# A nanobody against a helical surface of DndE

The surface in question belongs to DndE, a DNA sulfur modification protein from Pseudomonadota. It is made of helices bearing aromatic and aliphatic side chains, bordered by glutamates and short loops.

Target sequence: MHYSKLRISADATSKLRSLRQRTGVTPNLLCRMAIMTSLEEGPLGGAAIPDEDGSEFNAYTLTGEYGALIAAFLRFVEEGQEPDPPLEDEILLDRLRGHIHRGVGTLSVRAKSPADILRLVPTSA

Starting nanobody (VHH) sequence: QLQLVESGGGLVQAGGSMRLSCAASRNISGFFFGWHRQAPGKQRELVAKIIRERPYYADSVKGRFTISRDNTKNTVYLQMNSLKVEDTAVYYCAAPNWSETSFYWGQGTQVTVSS

Co-folded model of the target and the binder:
Amino acid sequence: MHYSKLRISADATSKLRSLRQRTGVTPNLLCRMAIMTSLEEGPLGGAAIPDEDGSEFNAYTLTGEYGALIAAFLRFVEEGQEPDPPLEDEILLDRLRGHIHRGVGTLSVRAKSPADILRLVPTSA
Amino acid sequence: QLQLVESGGGLVQAGGSMRLSCAASRNISGFFFGWHRQAPGKQRELVAKIIRERPYYADSVKGRFTISRDNTKNTVYLQMNSLKVEDTAVYYCAAPNWSETSFYWGQGTQVTVSS
Repeated sequence: MHYSKLRISADATSKLRSLRQRTGVTPNLLCRMAIMTSLEEGPLGGAAIPDEDGSEFNAYTLTGEYGALIAAFLRFVEEGQEPDPPLEDEILLDRLRGHIHRGVGTLSVRAKSPADILRLVPTSA
Repeated sequence: QLQLVESGGGLVQAGGSMRLSCAASRNISGFFFGWHRQAPGKQRELVAKIIRERPYYADSVKGRFTISRDNTKNTVYLQMNSLKVEDTAVYYCAAPNWSETSFYWGQGTQVTVSS
């Protein structure tokens, strides 16, 4: 999955601002947490594709060194069993937007304080 | 962290059946699982995955293999029927690690199908 920039939904942007204020966690880390939280919930299914009217992230900021692994997660969760071809990068990016949109919504409900975020942040090995 | 240990591999004649097991070191509810295989000189390939309770299969095994999970036993299974010589491979169990942005892998179990 190759991209330079990704624009997220207006709703996700608004919720990220509120999450940052409540938790002290940067928007890029919150987005990564949102992606993982949403992927754990499973495929997006028939959910509508979110708008692109919010914040823009560059690839370095949003996925960092985990880009290939996040793509592998997206393919594992979103691709059908007979992927006669793999999902195209543009479609994968649409799915990534969808997972950010859904995941930020989930975090907005779950993370009310910095302590709530500590329970969601992975422990370094 | 999650440890995965595959078992049930061995030698079987073509047309036979075999069930692989993937024992997890802890509760598996909330994990998704895949079975992969790697034949000599070939790339590792996904043959089946289970997303929650929904199974998915590669065309090469569809109708012959069945993936399932038993959350009470913390075990994932691959039932392999109508085995062919081309099914000979090391079979690996894998699960996404949502917390660490990685995959958990087992050590593998050898399946050898003789003609």

All structures were computed, and effects on binding were judged from the modelled interfaces rather than measured. Residues are numbered sequentially along each chain, without an antibody scheme. Each variant was made from, and compared with, the incumbent, the best design up to that point. The starting nanobody could not be placed reliably on the target.

## The CDR2 and CDR3 loops

Y56N, in CDR2, was predicted to improve binding and was carried forward. The nanobody now took up a defined position, with N56 lying against target G80 and hydrogen-bonding to its backbone. Glycine leaves its main chain accessible, and a short amide may have suited that spot better than a bulky tyrosine.

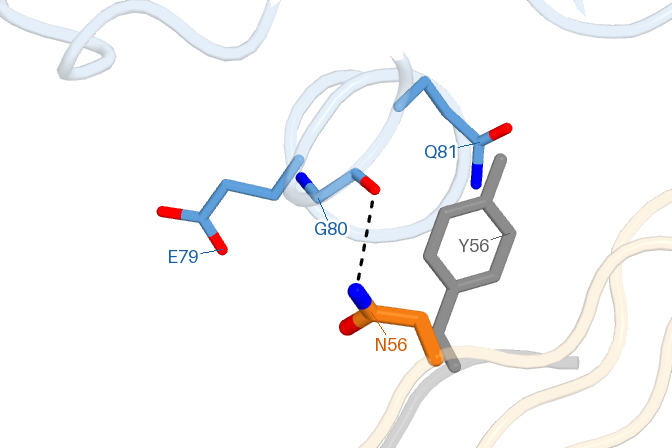
Y56N beside target E79, G80 and Q81, with the old side chain in gray, the new one in orange and target residues in blue. These views use one predicted model apiece and draw its polar contacts as dashes; only those that persist from model to model count as bonds in the text.

The CDR3 variant W98I/S102F was expected to be a weaker binder and was set aside. In the incumbent, W98 had rested on target L39, E40, F73 and V77, while S102 only grazed F73. The variant had no dependable placement, so its contacts could not show which mutation was responsible.

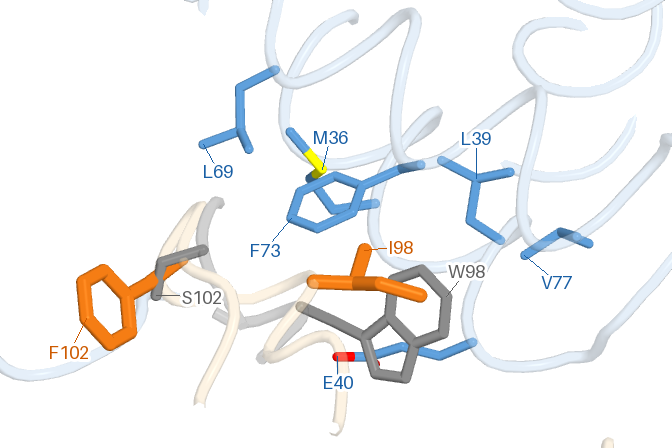
W98I/S102F with target M36, L39, E40, L69, F73 and V77.

K49I/T101H, spanning both loops, was predicted to impair binding severely. Binder K49 had lain against target F76 and donated hydrogen bonds to the backbone of F76 and E79, while T101 had touched target Y66, L69 and F73. Again no reliable complex emerged. Isoleucine cannot make lysine's side-chain hydrogen bonds, a plausible cost, although the histidine may also have contributed.

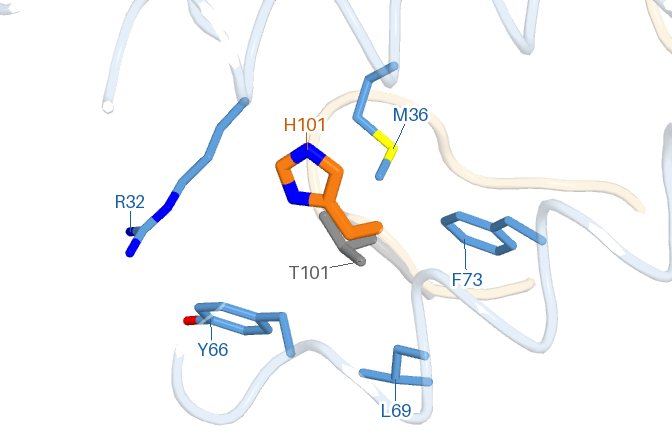
T101H, with the variant laid onto the earlier design's pose, near target R32, M36, Y66, L69 and F73.

With T101M alone, the nanobody was expected to be a much stronger binder, and it became the incumbent. The methionine kept the contact with target Y66 and exchanged L69 and F73 for M36 and I70. A long, flexible, nonpolar side chain probably filled this hydrophobic patch more completely than a short, partly polar threonine.

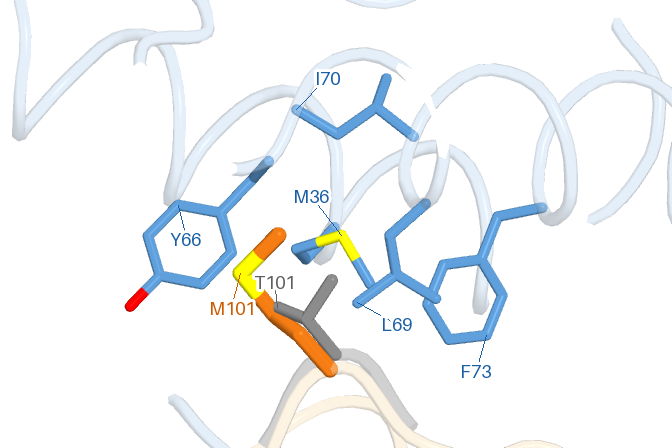
T101M among target M36, Y66, L69, I70 and F73.

## The helical face around target F73

P96L, in CDR3, was predicted to impair binding and was not kept. Leucine met target F73 and F76, as proline had, but the nanobody shifted. Binder I51 and R52 gained contact with target E40, K49 moved a backbone hydrogen bond from target R75 to V77, and contacts with target G42 and P43 disappeared. These exchanges did not clearly explain the result.

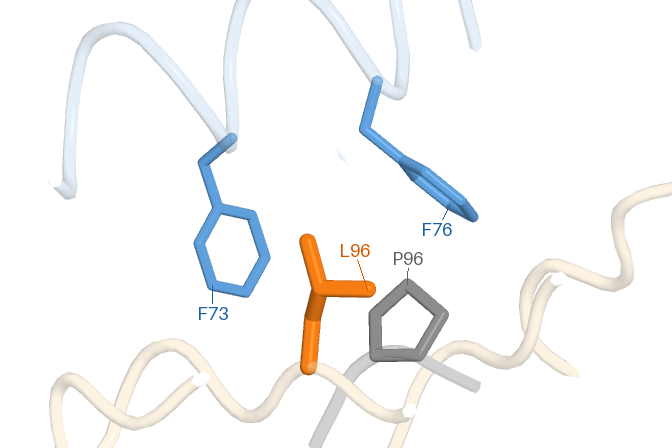
P96L against target F73 and F76.

W98I by itself left predicted binding about the same, so the incumbent stayed. Isoleucine retained target L39, E40 and F73 and traded V77 for M36. The nanobody again slid away from target G42 and P43, bringing its framework H36 onto F76 and its I51 onto V77. This tolerance cast suspicion on S102F in the earlier pair, although that variant had lacked M101.

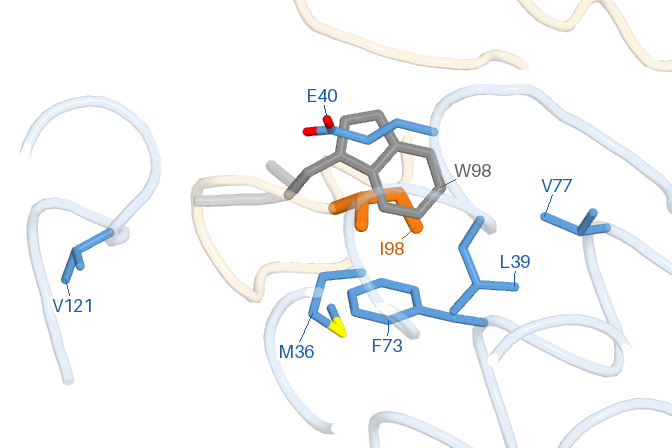
W98I with target M36, L39, E40, F73, V77 and V121.

Combined as P96L/W98I, the same mutations were predicted to improve binding, and both were carried forward. L96 lay on target F73 and F76, and I98 on M36, L39, E40 and F73. Several surrounding changes recurred, including binder H36 meeting target F76, and the backbone of binder S99 gained a hydrogen bond to target E40. Since neither mutation had helped alone, their effects appeared coupled: perhaps the loop could seat leucine well only with a smaller side chain at position 98.

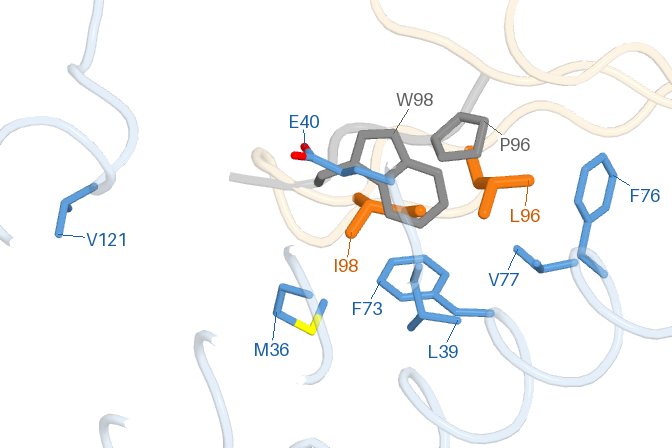
P96L/W98I with target M36, L39, E40, F73, F76, V77 and V121.

## Between target E40 and F76

G34L/I98Y was expected to give a much weaker binder. The nanobody adopted a different pose, in which L34 of CDR1 touched target E40, whereas glycine had merely brushed F76. Y98 hydrogen-bonded to E40 and met target M36 and L120, giving up isoleucine's contacts with L39 and F73. The added bulk may have been incompatible with the previous pose, but the effects of the two mutations could not be separated.

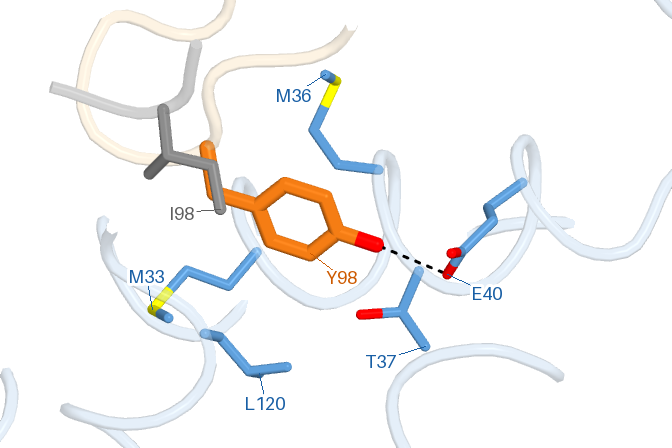
I98Y, with the old binder laid onto the new pose, near target M33, M36, T37, E40 and L120.

In CDR2, I51W was predicted to impair binding greatly. Isoleucine had sat on target F76 and V77; tryptophan instead lay against E40 and hydrogen-bonded to its backbone. Although new contacts formed elsewhere, binder K49 lost its packing on target F76, and R52 its packing on E41. The indole was probably too large for the site that isoleucine had occupied.

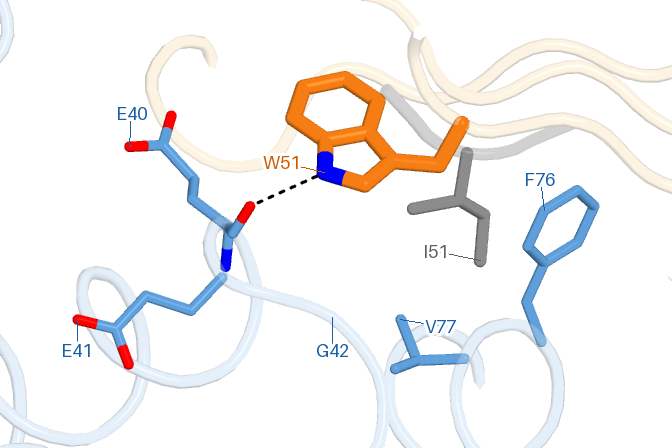
I51W with target E40, E41, G42, F76 and V77.

A much weaker binder was also expected from G34W. Tryptophan made fuller contact with target F76 than glycine had, but binder H36 lost that ring, K49 lost its hydrogen bond to target V77, and F103 left target A72. The absence of a side chain at position 34 seemed to leave room for other binder residues to close around the helix.

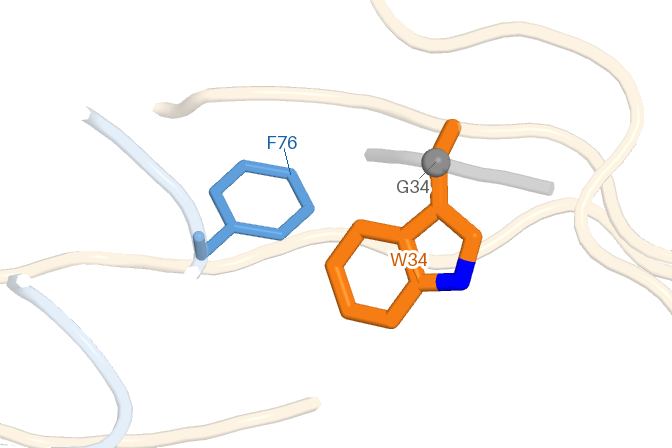
G34W beside target F76.

The conservative pair K49R/I98V was predicted to impair binding. Arginine preserved the hydrogen bonds to the backbone of target F76 and E79 but not V77, while valine kept target M36, L39 and E40 but not F73. Lysine's compact ammonium group may fit the carbonyls at this helix end better, and valine is a carbon short of isoleucine. Either difference could have mattered, and the incumbent remained unchanged.

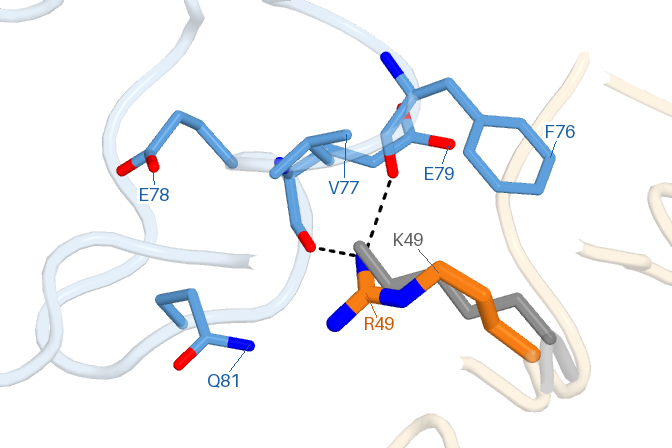
K49R near target F76, V77, E78, E79 and Q81.

## The CDR3 side chains and neighbouring CDR1

The reversion M101T was expected to yield a weaker binder. In the incumbent, methionine lay on target M36, Y66 and L69, whereas threonine only skimmed M36, L69 and F73. Binder N56 regained its hydrogen bond to target G80, and S99 lost its own to E40. The result supported the earlier inference that this position benefited from nonpolar reach.

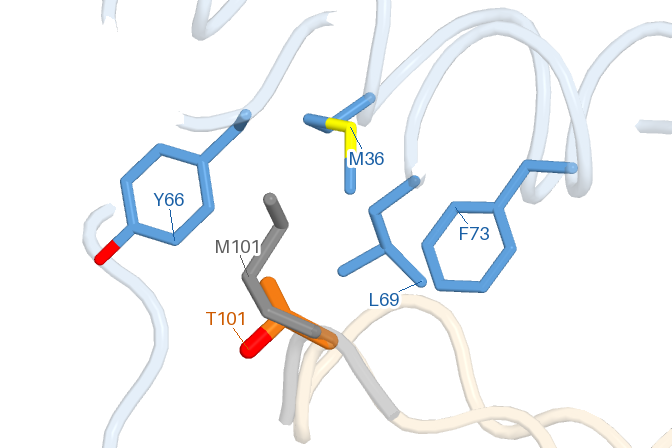
M101T with target M36, Y66, L69 and F73.

F103L was predicted to impair binding sharply. Phenylalanine had spanned target A72, F73 and F76, but leucine maintained no consistent contact, and binder H36 also parted from F76. Hydrophobicity alone was apparently insufficient here; the length and flat face of the ring probably matched the target's aromatic side chains.

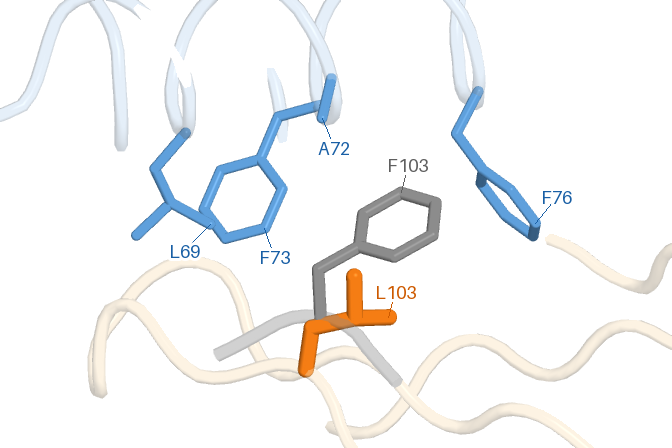
F103L with target L69, A72, F73 and F76.

I98A was expected to make the nanobody a far weaker binder. Alanine still touched target M36, E40 and F73 but no longer reached L39, and binder H36 and F103 both lost contact with target F76. Isoleucine may therefore have both filled its own site and steadied the packing farther along the interface.

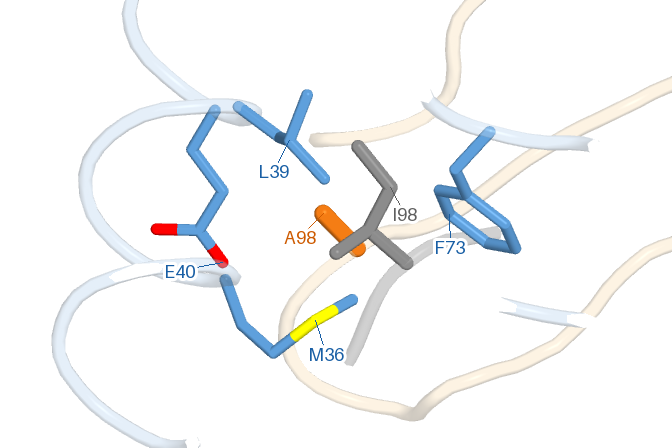
I98A with target M36, L39, E40 and F73.

F33V, in CDR1, was predicted to improve binding and entered the incumbent. Both side chains made only glancing contact with target F76, and the hydrogen bond between binder S99 and target E40 was lost. The contacts did not explain the gain, though an effect on the nanobody's own loop packing was possible.

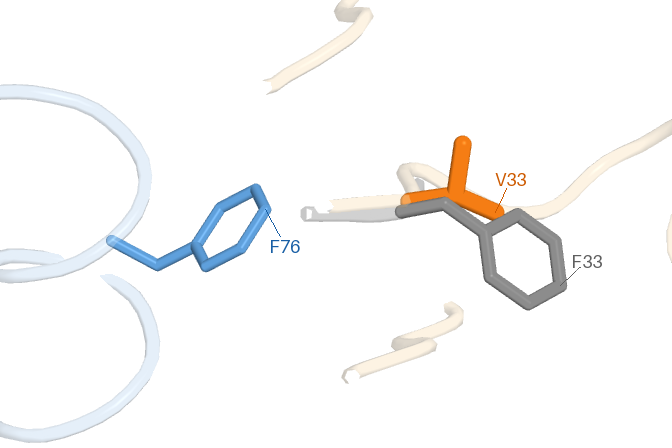
F33V near target F76.

With I98F, a weaker binder was expected, and isoleucine was retained. Phenylalanine kept the contacts with target M36, L39, E40 and F73 and added V77. Touching more of the target was thus no guarantee of a better fit. As with tryptophan alongside L96, an aromatic ring may have suited the space less well than a branched aliphatic chain.

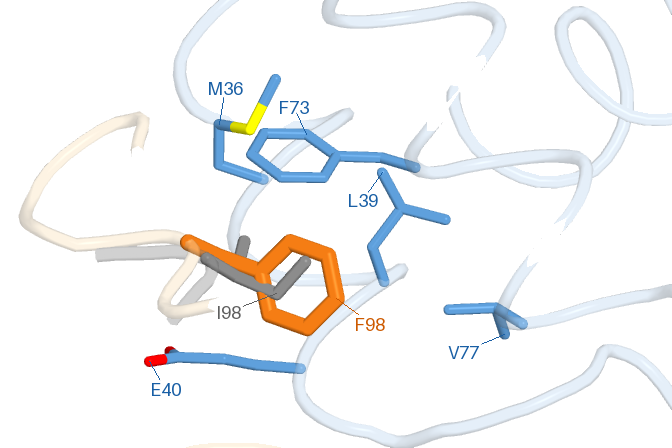
I98F with target M36, L39, E40, F73 and V77.

## The interface as a whole

The best design of the series carried F33V/Y56N/P96L/W98I/T101M. Its interface was modelled with confidence, and it was expected to be a much stronger binder than the starting nanobody.

Final sequence: QLQLVESGGGLVQAGGSMRLSCAASRNISGFFVGWHRQAPGKQRELVAKIIRERPNYADSVKGRFTISRDNTKNTVYLQMNSLKVEDTAVYYCAALNISEMSFYWGQGTQVTVSS

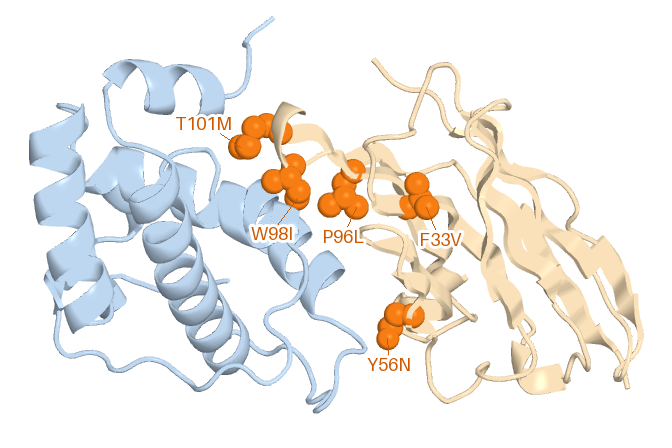
The whole final complex, with the target in pale blue, the binder in pale orange and side chains that differ from the start as orange spheres.

The predictions favored a closely fitted nonpolar surface over target F73, F76 and the adjoining patch around M36. On the binder, that meant an aromatic ring at 103, a long, flexible methionine at 101, and leucine at 96 paired with isoleucine at 98. Binder I51 and F32 covered target F76 and V77, and valine was preferred to phenylalanine at 33 for reasons that remained unclear.

At the rim, the favored design hydrogen-bonded to the target's backbone, through K49 at the helix end, N56 at target G80 and R52 at target E40. Framework H36 and L46 met target E79, while binder D59 sat near the like charge of target E82, a possible liability that went untested.

The predictions argued against tryptophan at binder positions 34 and 51, against smaller replacements for M101 and F103, and against either alanine or phenylalanine in place of I98. They favored side chains sized to fill their own sites while leaving their neighbours in contact with target F76.